# Substitutions in a Minibinder Against a GIY-YIG Domain Protein

The target is a bacterial GIY-YIG domain-containing protein.

Target sequence: MERGGCVYIITNYNNTTFYTGVTSDIQSRIYEHINHTHEHAFSKRYKLSKLVYYKFYPSIEEAINEEKRIKGGSRLKKITLIETLNPRWEDLYQKEVKHW

Starting binder: SPEKERARKEIERLQEQLIDAMEAGDVAEARRILQQIVERIRTYGLQEKYDTLLFGVDAAYQSGGLTDEDYAELRDYVEEQKRKDQ

Structure prediction before any mutation:
């Protein structure tokens, strides 16, 4: 269930392009990313639909602050963050989140 | 309405051009294209598309298509336009 705010990272099939976001409803937000993959130019170009990282925070404000920090960080820092919690680069939506 | 749907398709075409401009580092061209998109958003009441634009600018930045400075400029422009429409 929701825990205030959720920071997440989605990527493409090849794990080459990353998008950091924040939401109060991760299940719905990732569903939207998946269903919009072929709907508009940005989604078609970047194909960002695989959830590789998420973390809940007690408040949406804390989640937003952390999202800004991660978004502005280097590619290597994002990869390190992902691999700490998801070393196999599994699709966490398919494996976990969609079943909640 | 037929006019609103034509506007949606024109915005989609402009979004493709925007991606190309951002990836080429042509921030002036990207800004001009954003202005054209914003005009159509306002004319046809498509304000939900501001979040689509913010997603696109964020994605271009995080994919390495934009410098920090160019990202800030383009993102601030879209945020300001969104705020003005509220």
């Amino acid at each position: 269930m929701e825990r205030g705010g959720c920071v997440y990272i989605i990527t493409n099939y090849n794990n080459t392009t990353f998008y950091t976001g924040v939401t109060s409803d991760i299940q719905s937000r990732i569903y939207e990313h998946i269903n919009h993959t072929h709907e508009h130019a940005f989604s078609k170009r970047y194909k960002l639909s695989k959830l590789v990282y998420y973390k809940f925070y007690p408040s949406i404000e804390e989640a937003i602050n952390e999202e800004k920090r991660i978004k502005g960080g280097s590619r290597l820092k994002k990869i390190t963050l992902i691999e700490t919690l998801n070393p196999r680069w599994e699709d966490l939506y398919q494996k976990e989140v969609k079943h909640w | 309405s037929p006019e609103k749907e034509r506007a949606r398709k024109e915005i989609e075409r402009l979004q493709e051009q925007l991606i190309d401009a951002m990836e080429a580092g042509d921030v002036a061209e990207a800004r001009r294209i954003l202005q054209q998109i914003v005009e159509r958003i306002r004319t046809y009441g498509l304000q939900e598309k501001y979040d689509t634009l913010l997603f696109g600018v964020d994605a271009a930045y995080q994919s390495g298509g934009l410098t920090d400075e160019d990202y800030a400029e383009l993102r601030d422009y879209v945020e300001e336009q969104k705020r003005k429409d509220q």

Every structure and binding outcome here comes from computation, and none has been measured.

## Trial 1: Q15I/E23Q

With Q15I/E23Q, predicted affinity falls sharply. In the starting binder's first helix, Q15 rests against target F42 and E23 forms a salt bridge with target R45. The substitutions remove a polar amide and a negative charge, but the variant has no reliable pose to show which matters.

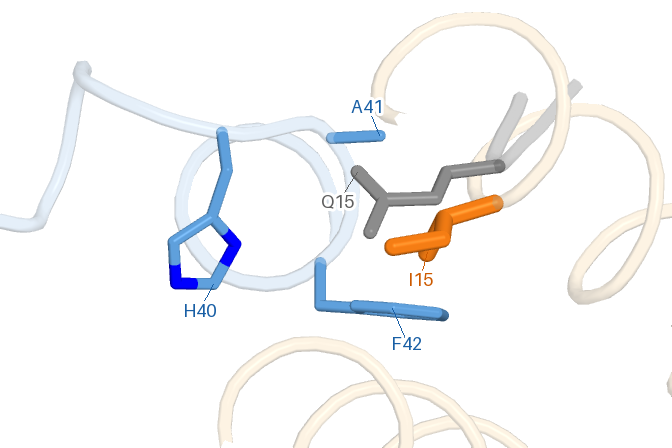
Q15I laid onto the earlier pose near target H40, A41 and F42, with the old side chain gray, the new one orange and target residues blue. Here and below, any dashes link polar atoms that lie close in one sampled model; the text goes by what most predictions agree on, which may be fewer bonds.

## Trial 2: Q62Y

Q62Y is inferior to the starting design by the score. On helix 3, the glutamine touches target Y19 and K71 and hydrogen-bonds to T20, including its backbone. Tyrosine instead reaches target T17 and bonds to the K71 backbone, apparently a poor trade for the amide's hydrogen bonds to the strand.

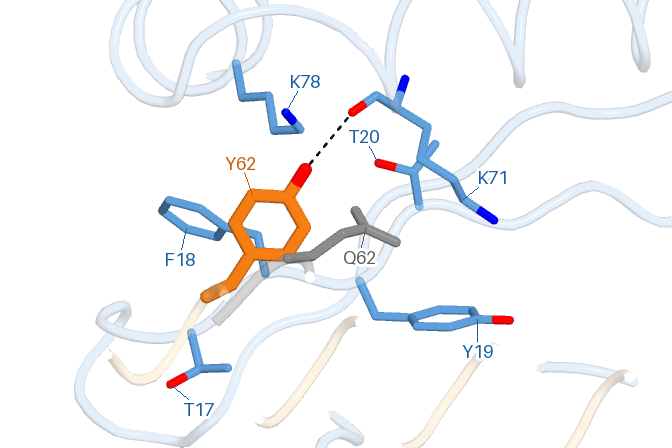
Q62Y beside target T17, Y19, T20 and K71.

## Trial 3: G56K

G56K comes out far behind in the prediction. This helix 3 glycine only grazes target F42 and Y46. A long, charged lysine may not fit there, though the variant cannot be placed with confidence.

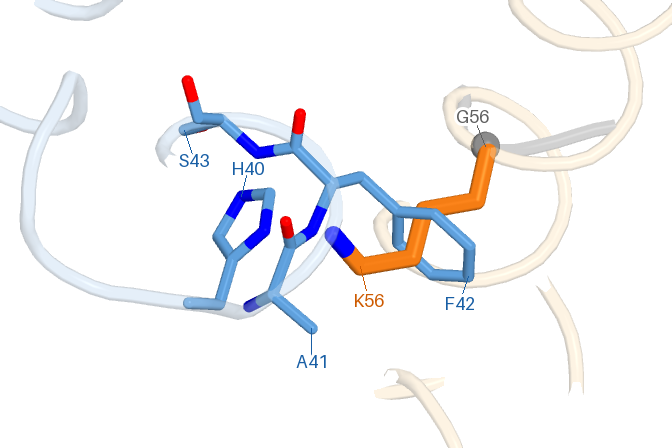
G56K laid onto the earlier pose near target H40, F42 and S43.

## Trial 4: Q15L/Y61W

Predicted affinity falls with Q15L/Y61W. The pose shifts: binder position 15 leaves target F42 for I60, and binder E12 loses its hydrogen bond to the target A41 backbone. Binder Y61 brushes target K71 and G72, whereas tryptophan finds no lasting partner. Either substitution could cause the shift.

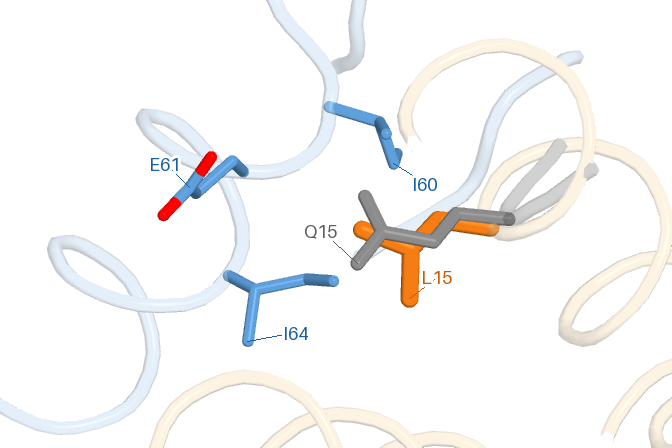
Q15L near target I60, E61 and I64, with the old binder laid onto the new pose.

## Trial 5: Q15E

Q15E comes out ahead in the prediction and becomes the working design. Glutamate keeps the contact with target F42 and gains a hydrogen bond to the A41 backbone, while binder E12 gives up its own. A carboxylate readily accepts a bond from a backbone NH, and position 15 may present it at a better angle.

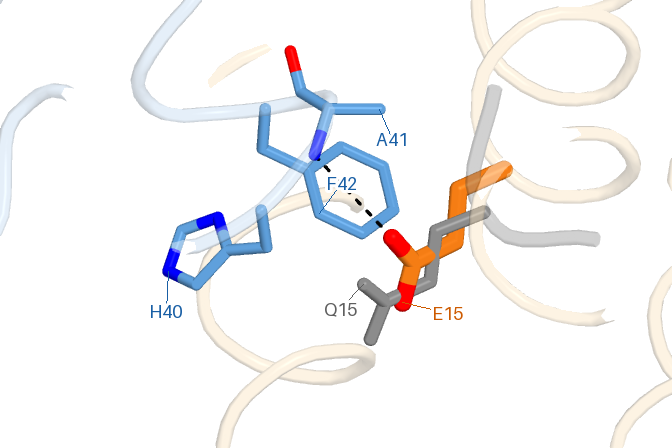
Q15E beside target H40, A41 and F42.

## Trial 6: D85N

D85N leaves predicted affinity about level and is not kept. Neither side chain at this helix 4 position holds a contact with the target, which probably explains the indifference, although binder E12 regains contact with target A41.

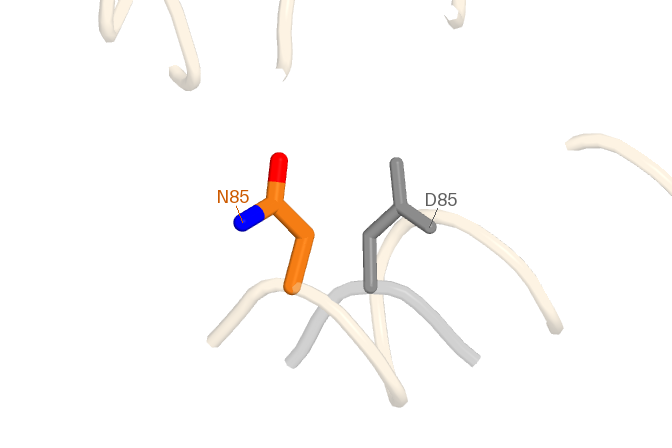
D85N, with no target residue near enough to draw.

## Trial 7: L18K/F55H

By the score, L18K/F55H is far inferior to the working design. Binder L18 lies against target F42, and binder F55 against Y19, H40 and F42. Making both more polar plausibly disrupts a hydrophobic cluster, but no dependable pose emerges to confirm it.

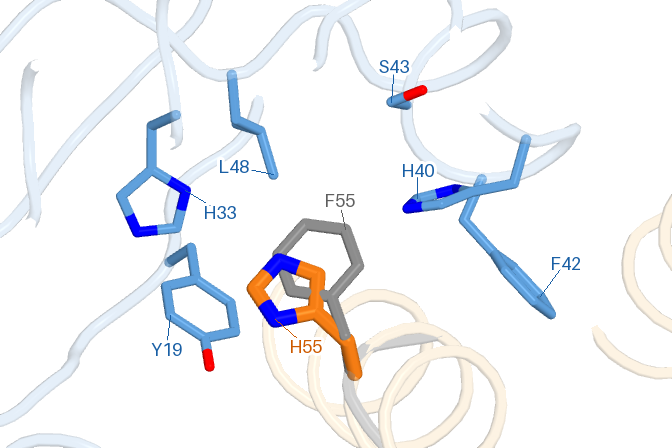
F55H laid onto the earlier pose among target Y19, H33, H40 and F42.

## Trial 8: E15Y/E23G

E15Y/E23G comes out behind in the prediction. Tyrosine covers target H40, A41 and F42, but the backbone hydrogen bond to A41 passes back to binder E12. Glycine forfeits the salt bridge to target R45 and generally weakens helices. Either loss could outweigh the added packing.

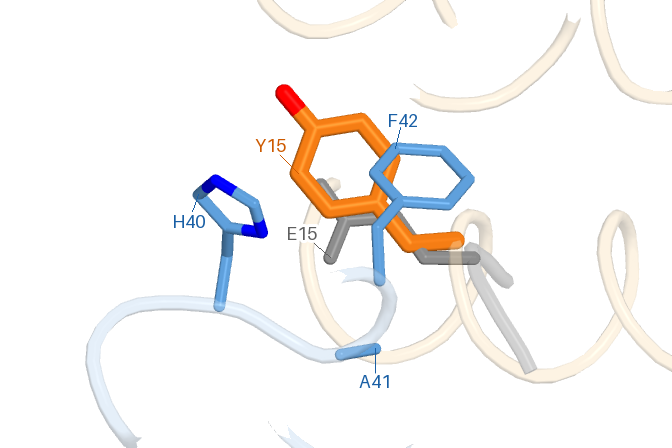
E15Y against target H40, A41 and F42.

## Trial 9: T52P/S63Q

Predicted affinity rises with T52P/S63Q, and both helix 3 substitutions join the working design. Where serine only skims target T17 and Y46, the longer glutamine lies against Y46 and hydrogen-bonds to the F18 backbone. Proline retains threonine's contact with target H40 but not F42. Elsewhere, binder E23 and D58 gain hydrogen bonds to target Y46 and Y19, respectively. Glutamine's reach is a plausible cause, though neither substitution is tested alone.

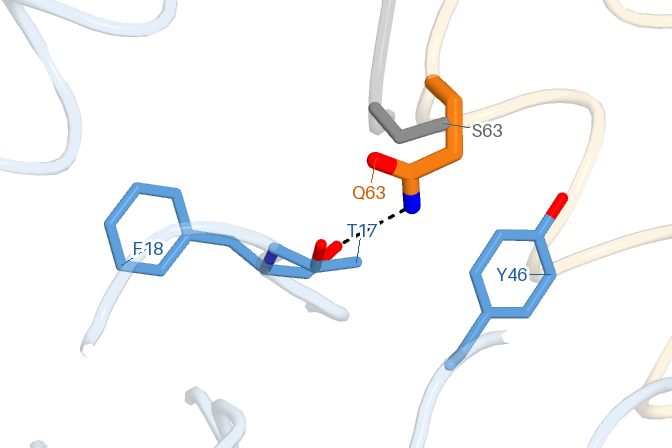
S63Q beside target T17, F18 and Y46.

## Trial 10: L53F/F55L

The swap L53F/F55L is far inferior by the score. Binder position 53 touches target F42 either way, but leucine at 55 keeps only H33 and loses Y19. The ring seems more useful at 55, where its broad face can span several aromatic partners.

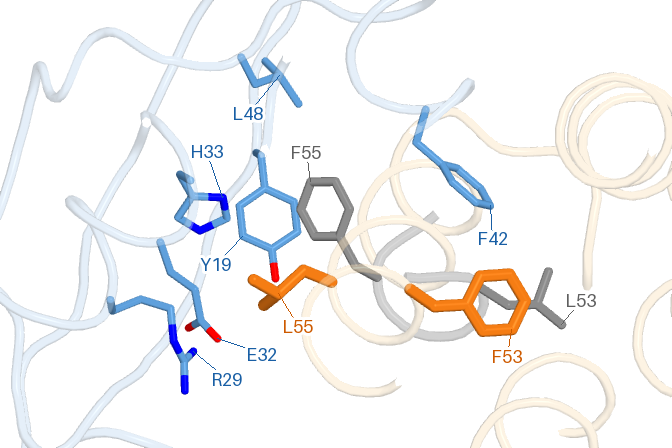
F55L and L53F near target Y19, H33 and F42.

## Trial 11: E12Y/Y71E

E12Y/Y71E is superior by the score, and the pair is carried forward. Tyrosine at binder position 12 gives up a salt bridge to target K44 but spreads across E39, H40 and A41. Binder K49 now bonds to the target E39 backbone, and binder F55 regains H40 and F42. On helix 4, Y71E removes a glancing contact with target K71. The loop packing looks important, but the new glutamate may also contribute.

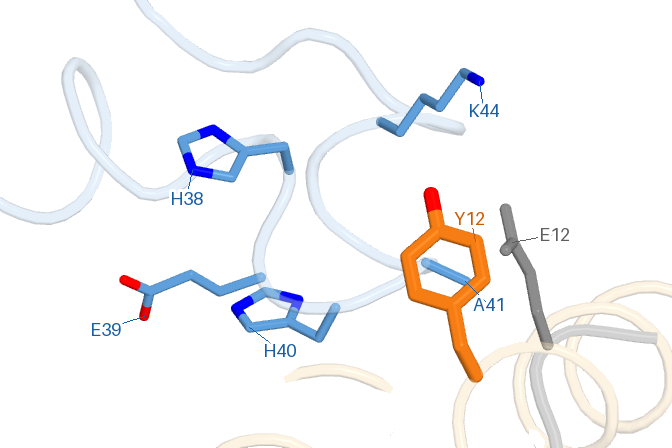
E12Y alongside target E39, H40, A41 and K44.

## Trial 12: E23W/A59F

Predicted affinity falls steeply with E23W/A59F. Tryptophan loses the salt bridge to target R45 and the hydrogen bond to Y46. Phenylalanine adds target T17 and L48 to alanine's contacts with Y19 and Y46, while binder Q63 comes off Y46. The extra bulk may crowd this patch, or simply fail to repay the lost polar bonds.

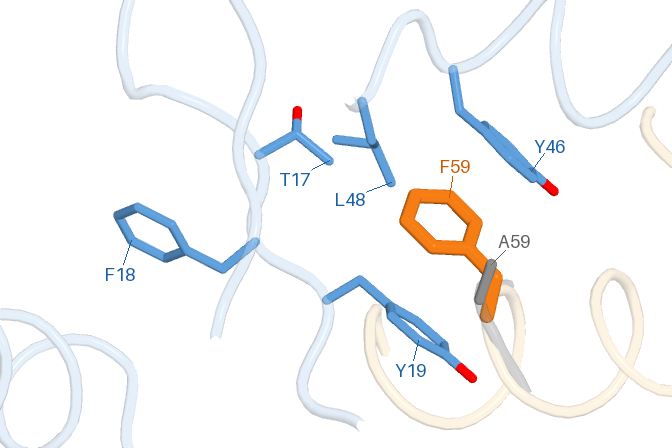
A59F among target T17, Y19, Y46 and L48.

## Trial 13: F55K/D58S

In the prediction, F55K/D58S comes out far behind. Lysine hydrogen-bonds to target H33 and the L48 backbone but lacks the ring's contacts with H40 and F42. Serine bonds to the target F18 backbone, abandoning aspartate's links to Y19 and K71. The new hydrogen bonds apparently cannot replace aromatic packing and a salt bridge.

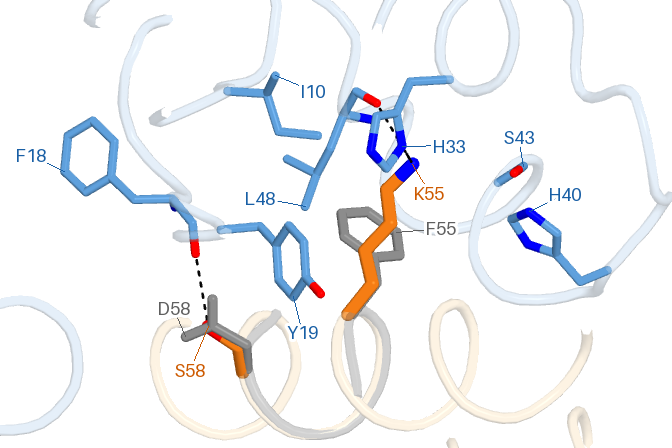
F55K and D58S near target F18, Y19, H33 and L48, with the old binder laid onto the new pose.

## Trial 14: Y12Q/L18I

Y12Q/L18I is inferior by the score. Glutamine lets go of target E39, H40 and A41, and binder K49 loses its bond to the E39 backbone. Isoleucine, like leucine, meets target F42, so the missing tyrosine is the likelier cause.

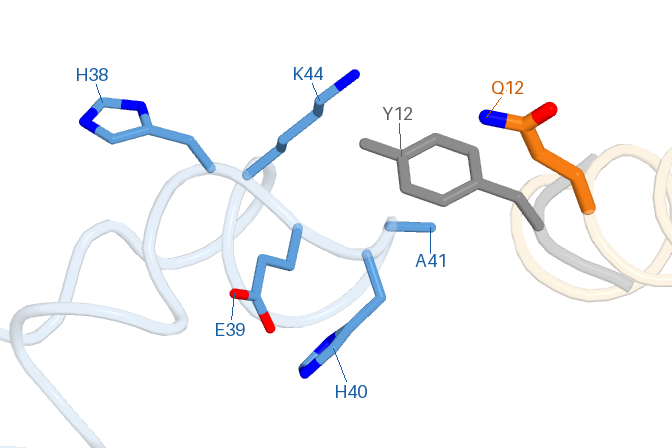
Y12Q near target E39, H40 and A41.

## Trial 15: P52V/Q63E

P52V/Q63E brings a large fall in predicted affinity. Valine keeps target H40 and adds F42. Glutamate keeps target F18 and Y46, adding T17 and a salt bridge to target R75. These contacts do not explain the result.

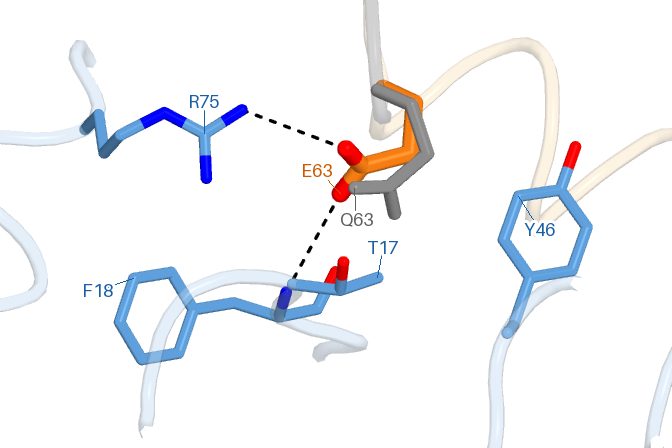
Q63E among target T17, F18, Y46 and R75.

## Trial 16: E23K/G56S

E23K/G56S ends up far behind the working design in the prediction. Lysine still bonds to target Y46, but its positive charge cannot pair with R45. Serine, like glycine, makes only faint contact around target F42, while binder E15 and L18 both lose that residue. Charge reversal, crowding or both may be responsible.

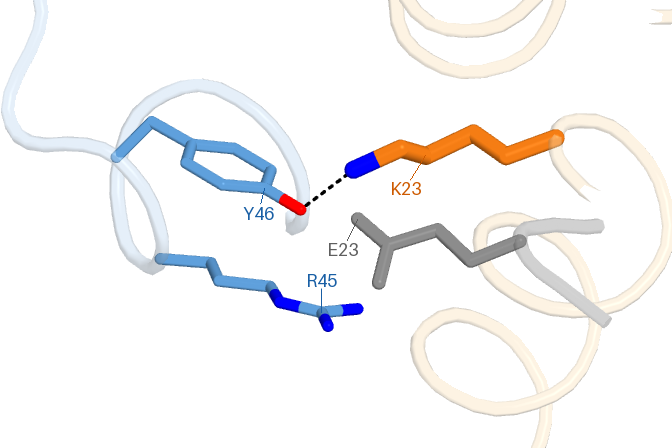
E23K beside target R45 and Y46.

## Trial 17: Y12S/D58E

With Y12S/D58E, predicted affinity falls. Serine reduces tyrosine's broad contact to a brush with target A41, and binder K49 again loses the E39 backbone. Glutamate preserves the salt bridge to target K71 and remains near the like-charged E67, but drops the hydrogen bond to Y19. Both substitutions may carry a cost.

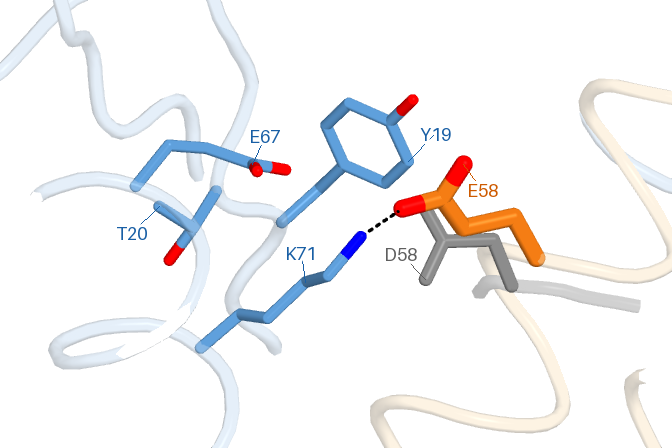
D58E near target Y19, E67 and K71.

## The final design

The best design is the one from trial 11, carrying E12Y/Q15E/T52P/S63Q/Y71E. It is far superior to the start by the score, and its interface is predicted with confidence.

Final sequence: SPEKERARKEIYRLEEQLIDAMEAGDVAEARRILQQIVERIRTYGLQEKYDPLLFGVDAAYQQGGLTDEDEAELRDYVEEQKRKDQ

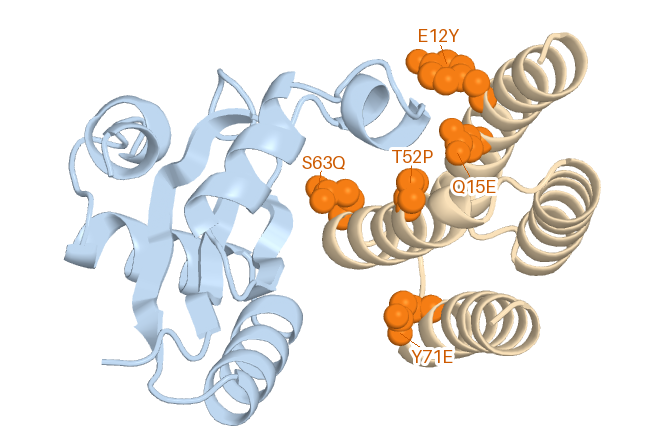
The final complex, with the target pale blue, the binder pale orange and the substituted side chains as orange spheres.

## What this target wants from a binder

On helix 1, the predictions favor a tyrosine at 12 to cover target E39 through A41, and a glutamate at 15 to bond to the A41 backbone. Hydrophobic binder L18 and I19, joined by L53 from helix 3, surround target F42, while acidic binder D20 and E23 pair with target R45.

On helix 3, they favor phenylalanine at 55 among the target's aromatic residues, and aspartate at 58 to link target Y19 and K71. Glutamines at 62 and 63 bond to the target strand's backbone at T20 and F18. Binder P52 and E71 arrive alongside Q63 and Y12, respectively, so only Q15E has an isolated predicted benefit.

The predictions disfavor variants that remove the acid at binder position 23, replace Y12, F55 or Q62, or enlarge G56 or A59, though most of this evidence comes from paired substitutions. Added contacts alone are a poor guide, since several variants gain them while predicted affinity falls.